Interviewer: The target is a bacterial RNA polymerase sigma-70 region 2 domain-containing protein: MRRSYGSIAQRYPKISLSEEGFLILEAQNGSKKSRDELILRHISFLAFRIRRIIFPSLVQRFGDDLLGEVILIVYKKIESYDLNYRDKQGNPHPVKFMSYIWKRIDGFIIDSLKKEMREPASYKDIEDVAQMCAKTTKDIRKVRKI

The starting design is a 71-residue minibinder: MREEIEDAILILFFIHVQLDYLYSFARQHLHGERGERIERILEELRETFDEKSEEVIKELNKILEEIEEEQ

The two are predicted to dock like this:
């Protein structure tokens, strides 16, 4: 996983909730520039969630692929974001973008971890699961498939 | 050291996200006088945290700048 995501985030000064909403609106209307800006503003946070949830040895092998999948979810959430979000009384209640999506992001990361732990498809995958669960299963290499 | 400070800023951001989520949950789903009381408490907590965390983030950014100058 890249160590320089923090330097990417430093390029983007803090923006207000209304400025974030404008970026989302532009992205919903087809602006790839605004869509990509939303991703870059959050990429260090997305990587951080992966590092906090996924065991370190798997992050090294798997983290970049998982980050790519998380980014695709964020793209879909940009399109579905409700810019007219309202509370139970019907009053406008704008919500920070990441507050809207963070549970979906964490849930996906957790599900991806569970999939890797339950469905090793090769000897390498078996070694990854062994590292997650125990330190003593080095003999798993004996069952390696091609 | 740089990575630990950057992580601290990200932790503060995530706490803010979770407080915002809780406040939104109360506004959407909690009804009656208890719901309104919880809503007010969460709004105050979120606002206080935002103010204090911004102060902490400013100091953390100064530390990051000092590290860069020291090379």
């Amino acid at each position: 996983m890249r160590r320089s995501y923090g330097s990417i985030a430093q390029r983007y000064p803090k923006i207000s909730l209304s400025e974030e909403g404008f970026l989302i609106l532009e992205a919903q209307n087809g602006s790839k520039k605004s869509r990509d800006e939303l991703i870059l503003r959050h990429i260090s946070f997305l990587a951080f969630r992966i590092r906090r949830i996924i065991f370190p040895s798997l992050v090294q092998r798997f983290g970049d692929d998982l980050l790519g999948e998380v980014i695709l979810i964020v793209y879909k959430k940009i399109e579905s974001y409700d810019l007219n979000y309202r509370d139970k009384q019907g009053n406008p209640h704008p919500v920070k973008f990441m507050s809207y999506i963070w549970k979906r992001i964490d849930g996906f990361i957790i599900d991806s971890l569970k999939k890797e732990m339950r469905e090793p498809a090769s000897y390498k995958d078996i070694e990854d699961v062994a590292q997650m669960c125990a330190k003593t299963t080095k003999d798993i290499r004996k069952v390696r498939k091609i | 050291m740089r990575e630990e400070i950057e992580d601290a800023i990200l932790i503060l951001f995530f706490i803010h996200v979770q407080l915002d989520y809780l406040y939104s949950f109360a506004r959407q789903h909690l009804h009656g006088e208890r719901g309104e009381r919880i809503e007010r408490i969460l709004e105050e907590l979120r606002e206080t945290f935002d103010e204090k965390s911004e102060e902490v983030i400013k100091e953390l950014n100064k530390i990051l700048e000092e590290i860069e100058e020291e090379q």

Where do they meet?

Designer: The binder's first helix lies across the target's Phe45, Phe48, Met98 and Trp102, bordered by basic residues and the loop carrying Asp87 and Lys96. Every structure and outcome here is computed, and none is measured.

Interviewer: The first trial is L10F. The binder's Leu10 rests against target Ser44, Phe45 and Phe48.

Designer: It is predicted to be deleterious. Phenylalanine reaches the same residues, so its rigid ring may simply fit less well. The starting design remains the parent sequence, the base for further substitutions.

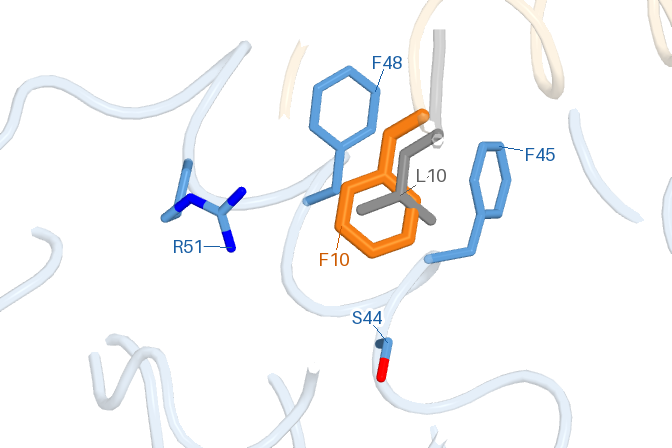
L10F near target Ser44, Phe45 and Phe48, with old side chains gray, new ones orange and target residues blue. Each close-up shows one of several predicted models, with close polar atoms joined by dashes; the description keeps to bonds found in a majority of the models.

Interviewer: What about D20S/Q28R? Asp20 hydrogen-bonds to target Ser99 and the Lys96 backbone, while Gln28 meets Tyr85, Arg86 and Asp87.

Designer: Predicted binding is greatly reduced, and no reliable pose emerges. Losing Asp20's hydrogen bonds could matter, but either substitution may be responsible.

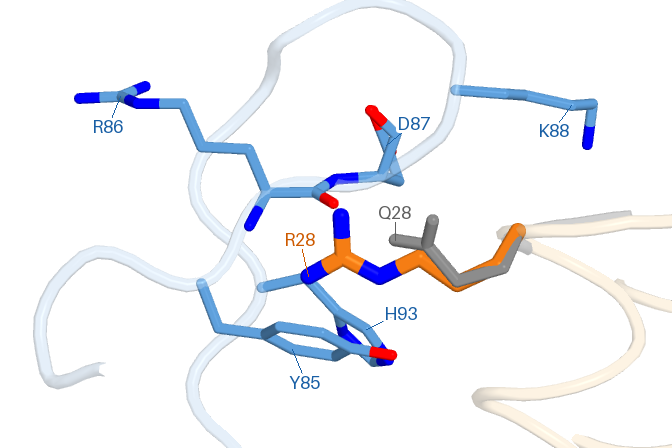
Q28R overlaid on the earlier pose, near target Tyr85, Arg86 and Asp87.

Interviewer: Next is I11E/V17Y. Ile11 touches target Phe48, and Val17 meets Met98, Ser99 and Trp102.

Designer: The modelled interface improves, making this the parent sequence. Glu11 keeps Phe48 and adds a salt bridge to target Arg52. Tyr17 extends to Phe45, which binder Phe13 releases along with Met98. Better aromatic packing and charge pairing could both contribute.

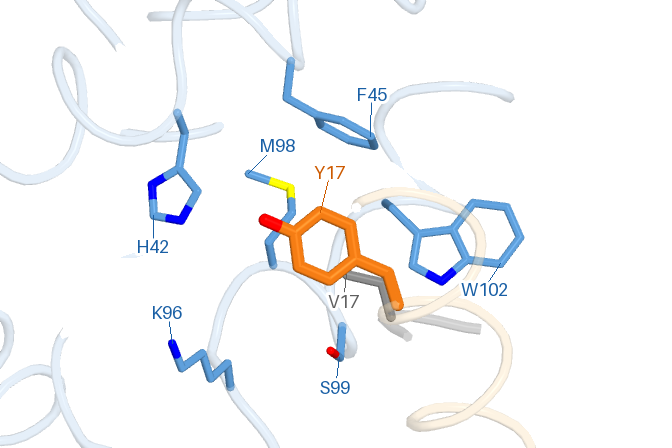
V17Y among target Phe45, Met98, Ser99 and Trp102.

Interviewer: And F14R/Y21G? Phe14 lies against target Phe45, Arg49 and Trp102, and Tyr21 hydrogen-bonds to Lys103.

Designer: Predicted binding is unchanged, so the parent sequence stays. Gly21 loses contact, but Arg14 retains phenylalanine's neighbours. Its long, flat-ended side chain may pack adequately despite Arg49's like charge.

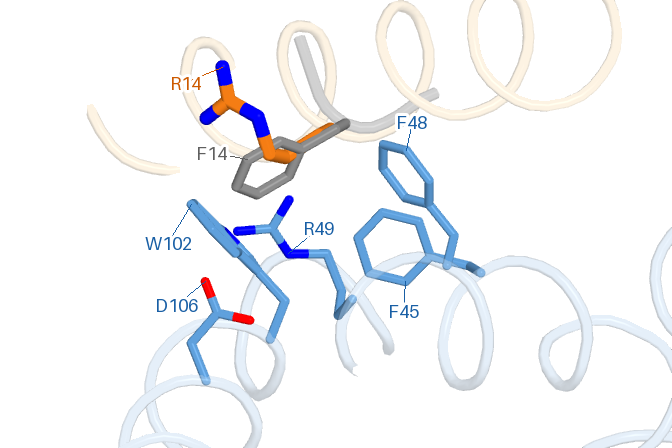
F14R beside target Phe45, Arg49 and Trp102.

Interviewer: F14I/Y17L changes Phe14 again, along with Tyr17, which contacts target Phe45, Met98, Ser99 and Trp102.

Designer: That pair is predicted to bind far more weakly, with no dependable pose. The smaller side chains probably leave the aromatic patch poorly covered.

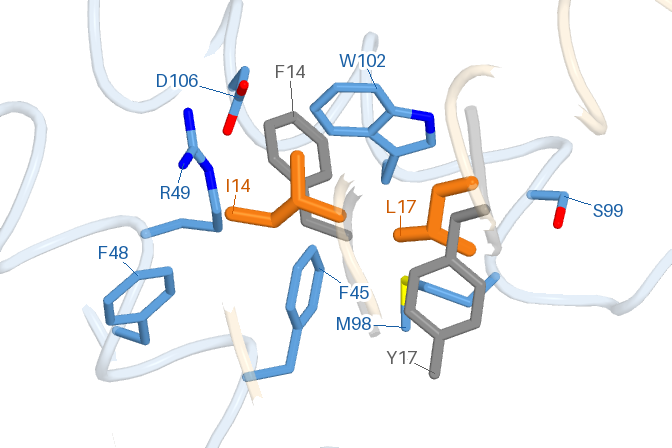
F14I/Y17L near target Phe45, Met98 and Trp102.

Interviewer: Then F14D/Q28G, where Gln28 now only grazes target Tyr85?

Designer: The modelled interface deteriorates sharply, and the binder's placement is uncertain. A short carboxylate seems ill suited to replace Phe14 among aromatic rings, though glycine could also loosen the helix.

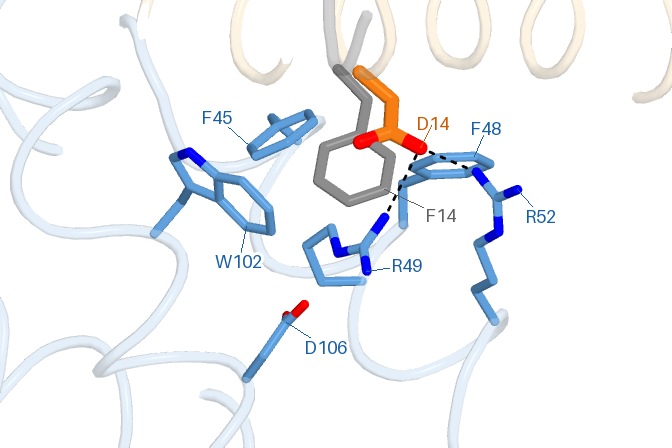
F14D near target Phe45, Arg49 and Trp102.

Interviewer: How about H16E/N61R? His16 has no stable contact, and Asn61, on the second helix, brushes target Gln10.

Designer: This is predicted to be beneficial and becomes the parent sequence. Glu16 forms salt bridges with target Lys14 and Lys96, while Arg61 hydrogen-bonds to Gln10 and the Ala9 backbone. Both plausibly help by engaging the site's polar edge.

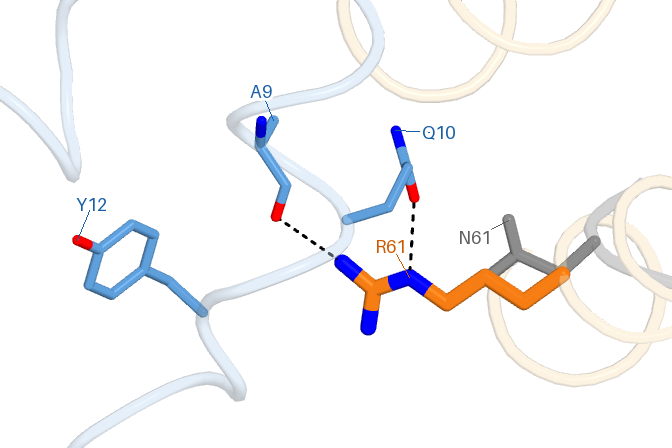
N61R beside target Ala9 and Gln10.

Interviewer: D20K/R61F replaces that arginine, and Asp20, which touches target Val95 and hydrogen-bonds to Lys96's backbone and Ser99.

Designer: Predicted binding is much reduced. The binder shifts, and neither new residue holds a contact. Lysine cannot accept hydrogen bonds as aspartate does, and phenylalanine cannot replace arginine's, so both may cost something.

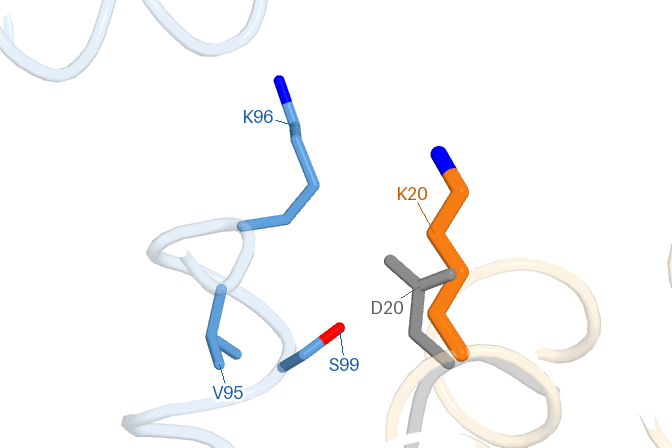
D20K near target Val95, Lys96 and Ser99.

Interviewer: What of Y23E/S24A? Tyr23 rests on target Pro94, and Ser24 skims Val95 and Tyr100.

Designer: The variant is predicted to bind more weakly. Glu23 makes no lasting contact, and Ala24 hardly reaches Val95. Losing the ring against proline is a plausible cause.

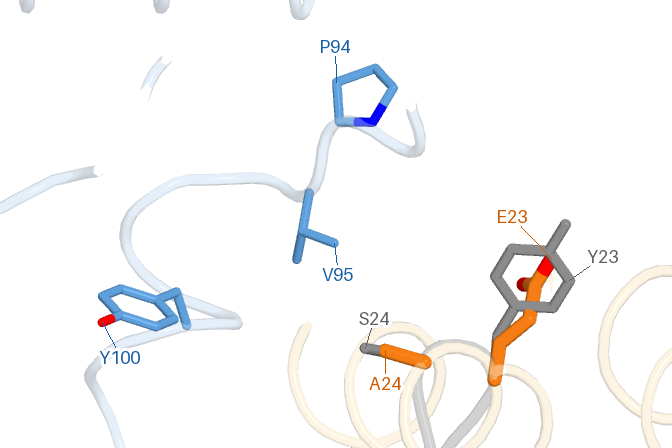
Y23E/S24A near target Pro94, Val95 and Tyr100.

Interviewer: Now R27A. Arg27 forms a salt bridge with target Asp87 and touches Asn91 and Pro94.

Designer: It is predicted to be neutral and is not kept. Ala27 meets target His93 and makes backbone hydrogen bonds with Lys88, which may offset the lost salt bridge.

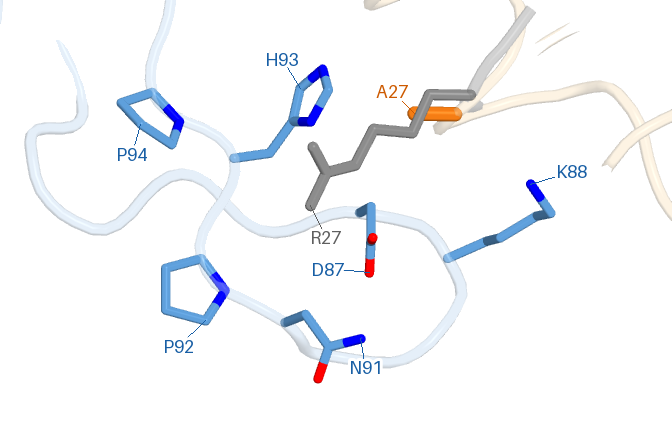
R27A beside target Asp87, Lys88 and His93.

Interviewer: And F13Y/L64Y? Phe13 just brushes target Ala9, while Leu64 leans on Gln10.

Designer: The modelled interface deteriorates. Tyr13 grazes target Lys14, and Tyr64 still meets Gln10. Binder Glu16 and Asp20 lose some packing, but the contacts offer no clear explanation.

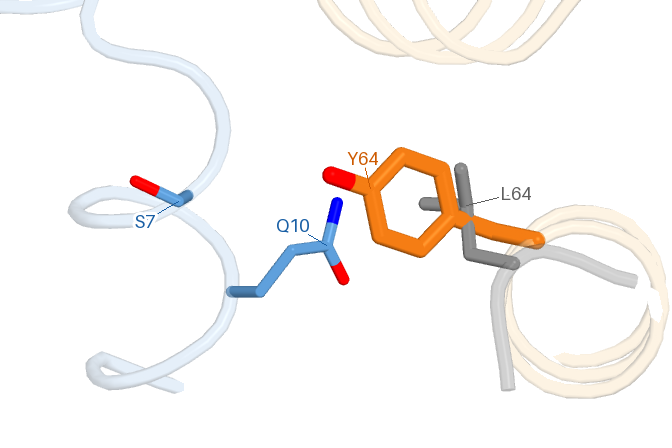
L64Y near target Ser7 and Gln10.

Interviewer: S24L comes alone, replacing the serine that skims target Val95 and Tyr100.

Designer: The variant is predicted to bind more tightly and becomes the parent sequence. Leu24 sits against both residues, probably burying nonpolar surface that serine leaves open. Binder Tyr17 and Tyr21 also gain contact with target Trp102, though some polar contacts elsewhere disappear.

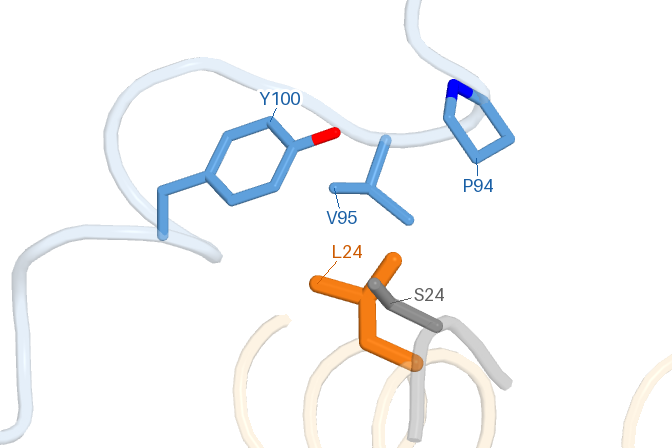
S24L beside target Val95 and Tyr100.

Interviewer: What about Y23P/E54D? Tyr23 still rests on target Pro94, and Glu54 hardly touches Lys14.

Designer: Predicted binding is reduced. Asp54 gains a salt bridge to Lys14, but Pro23 loses contact and binder Glu16 releases target Lys96. Proline may distort the helix as well as removing the ring.

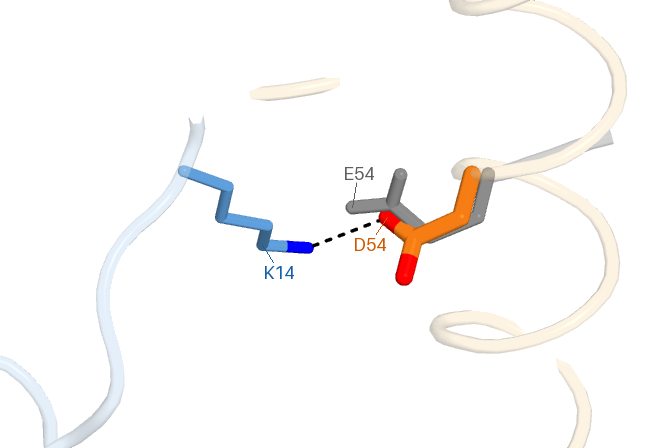
E54D beside target Lys14.

Interviewer: Then L24N, changing the leucine against target Val95 and Tyr100?

Designer: It is predicted to be strongly deleterious. Asn24 hydrogen-bonds to target His93 and keeps Val95 but loses Tyr100, while binder Tyr17 leaves Trp102. A hydrogen bond apparently cannot replace the nonpolar packing.

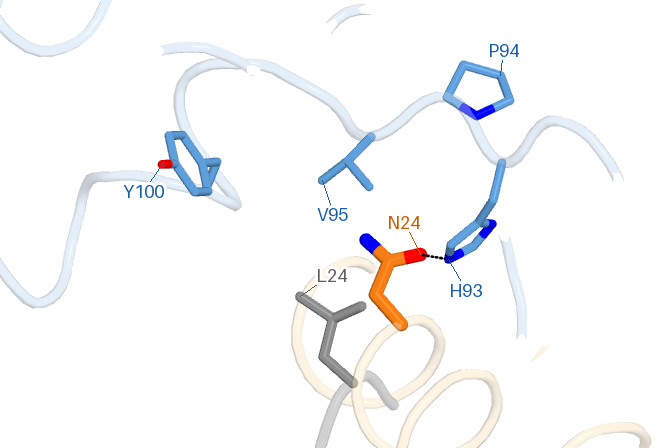
L24N among target His93, Val95 and Tyr100.

Interviewer: How about E11R/E54Q? Glu11 touches target Phe48 and pairs with Arg52, while Glu54 grazes Lys14.

Designer: Predicted binding is about the same, and the parent sequence stands. Arg11 keeps Phe48 despite nearing target Arg49 and Arg52, and Gln54 stays marginal. Glu11's salt bridge looks dispensable, though a new one from binder Asp50 to Lys14 may compensate.

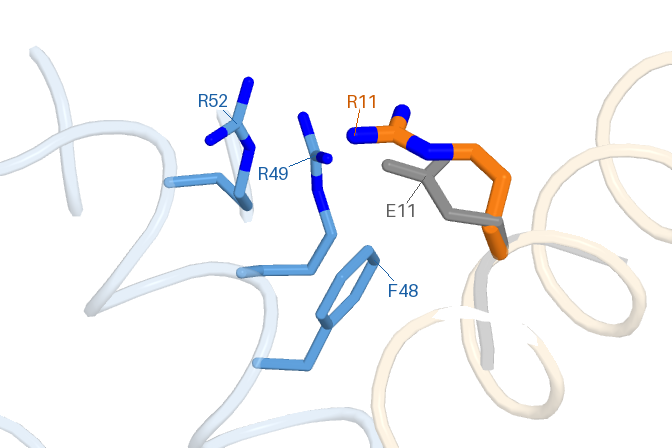
E11R near target Phe48, Arg49 and Arg52.

Interviewer: Next, E16S/D20L. Glu16 pairs with target Lys96, and Asp20 touches Val95 and hydrogen-bonds to Ser99.

Designer: The modelled interface deteriorates severely, leaving no trustworthy pose. Removing both acids probably weakens the hold on this stretch of the target, though their roles cannot be separated.

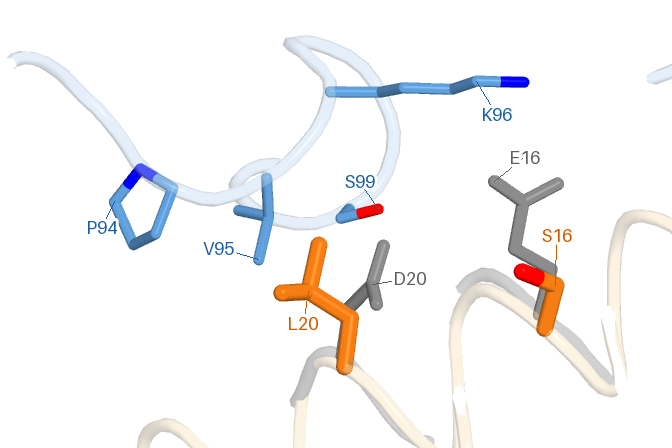
E16S/D20L overlaid on the earlier pose, near target Val95, Lys96 and Ser99.

Interviewer: And L24M, again replacing the leucine on target Val95 and Tyr100?

Designer: That is predicted to be neutral, so leucine stays. Met24 keeps both contacts and adds target Pro94, suggesting that either sizeable nonpolar side chain will serve.

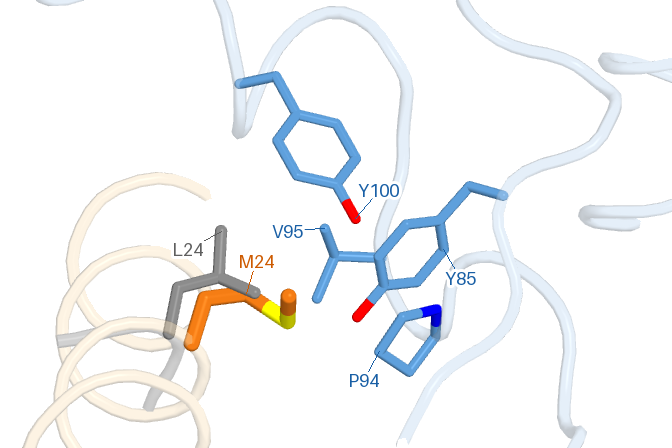
L24M beside target Pro94, Val95 and Tyr100.

Interviewer: Which design is best overall?

Designer: The one carrying I11E/H16E/V17Y/S24L/N61R, predicted to bind far more tightly than the start, with a confidently modelled interface: MREEIEDAILELFFIEYQLDYLYLFARQHLHGERGERIERILEELRETFDEKSEEVIKELRKILEEIEEEQ

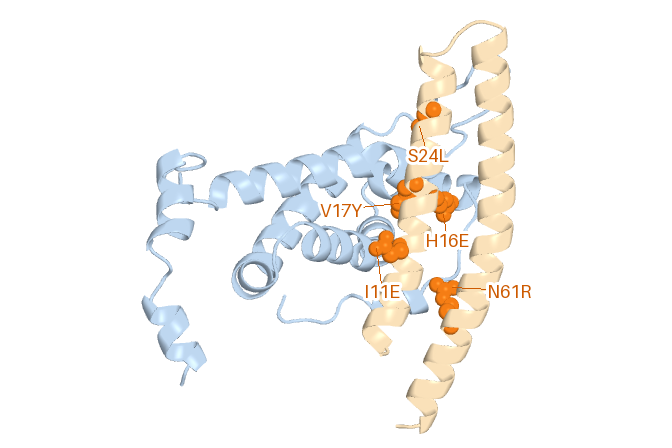
The final complex, with the target pale blue, the binder pale orange and substituted side chains as orange spheres.

Interviewer: What does this target want from a binder?

Designer: The predictions favor a helix that covers the target's aromatic patch, with binder Leu10 on Phe45 and Phe48, and large side chains such as Phe14 and Tyr17 between Phe45 and Trp102. Binder position 24 prefers leucine or methionine against target Val95 and Tyr100, the clearest lesson from single substitutions.

Around that core, they favor binder Glu16 facing target Lys96, Asp20 bonding to Ser99, Tyr23 on Pro94 and Arg61 reaching Gln10, although this evidence comes from paired substitutions. Binder positions 11 and 27 appear more tolerant.

They argue against phenylalanine at binder position 10 and asparagine at 24 and, less directly, against shrinking 14 and 17, replacing Asp20 or putting proline in the contact helix.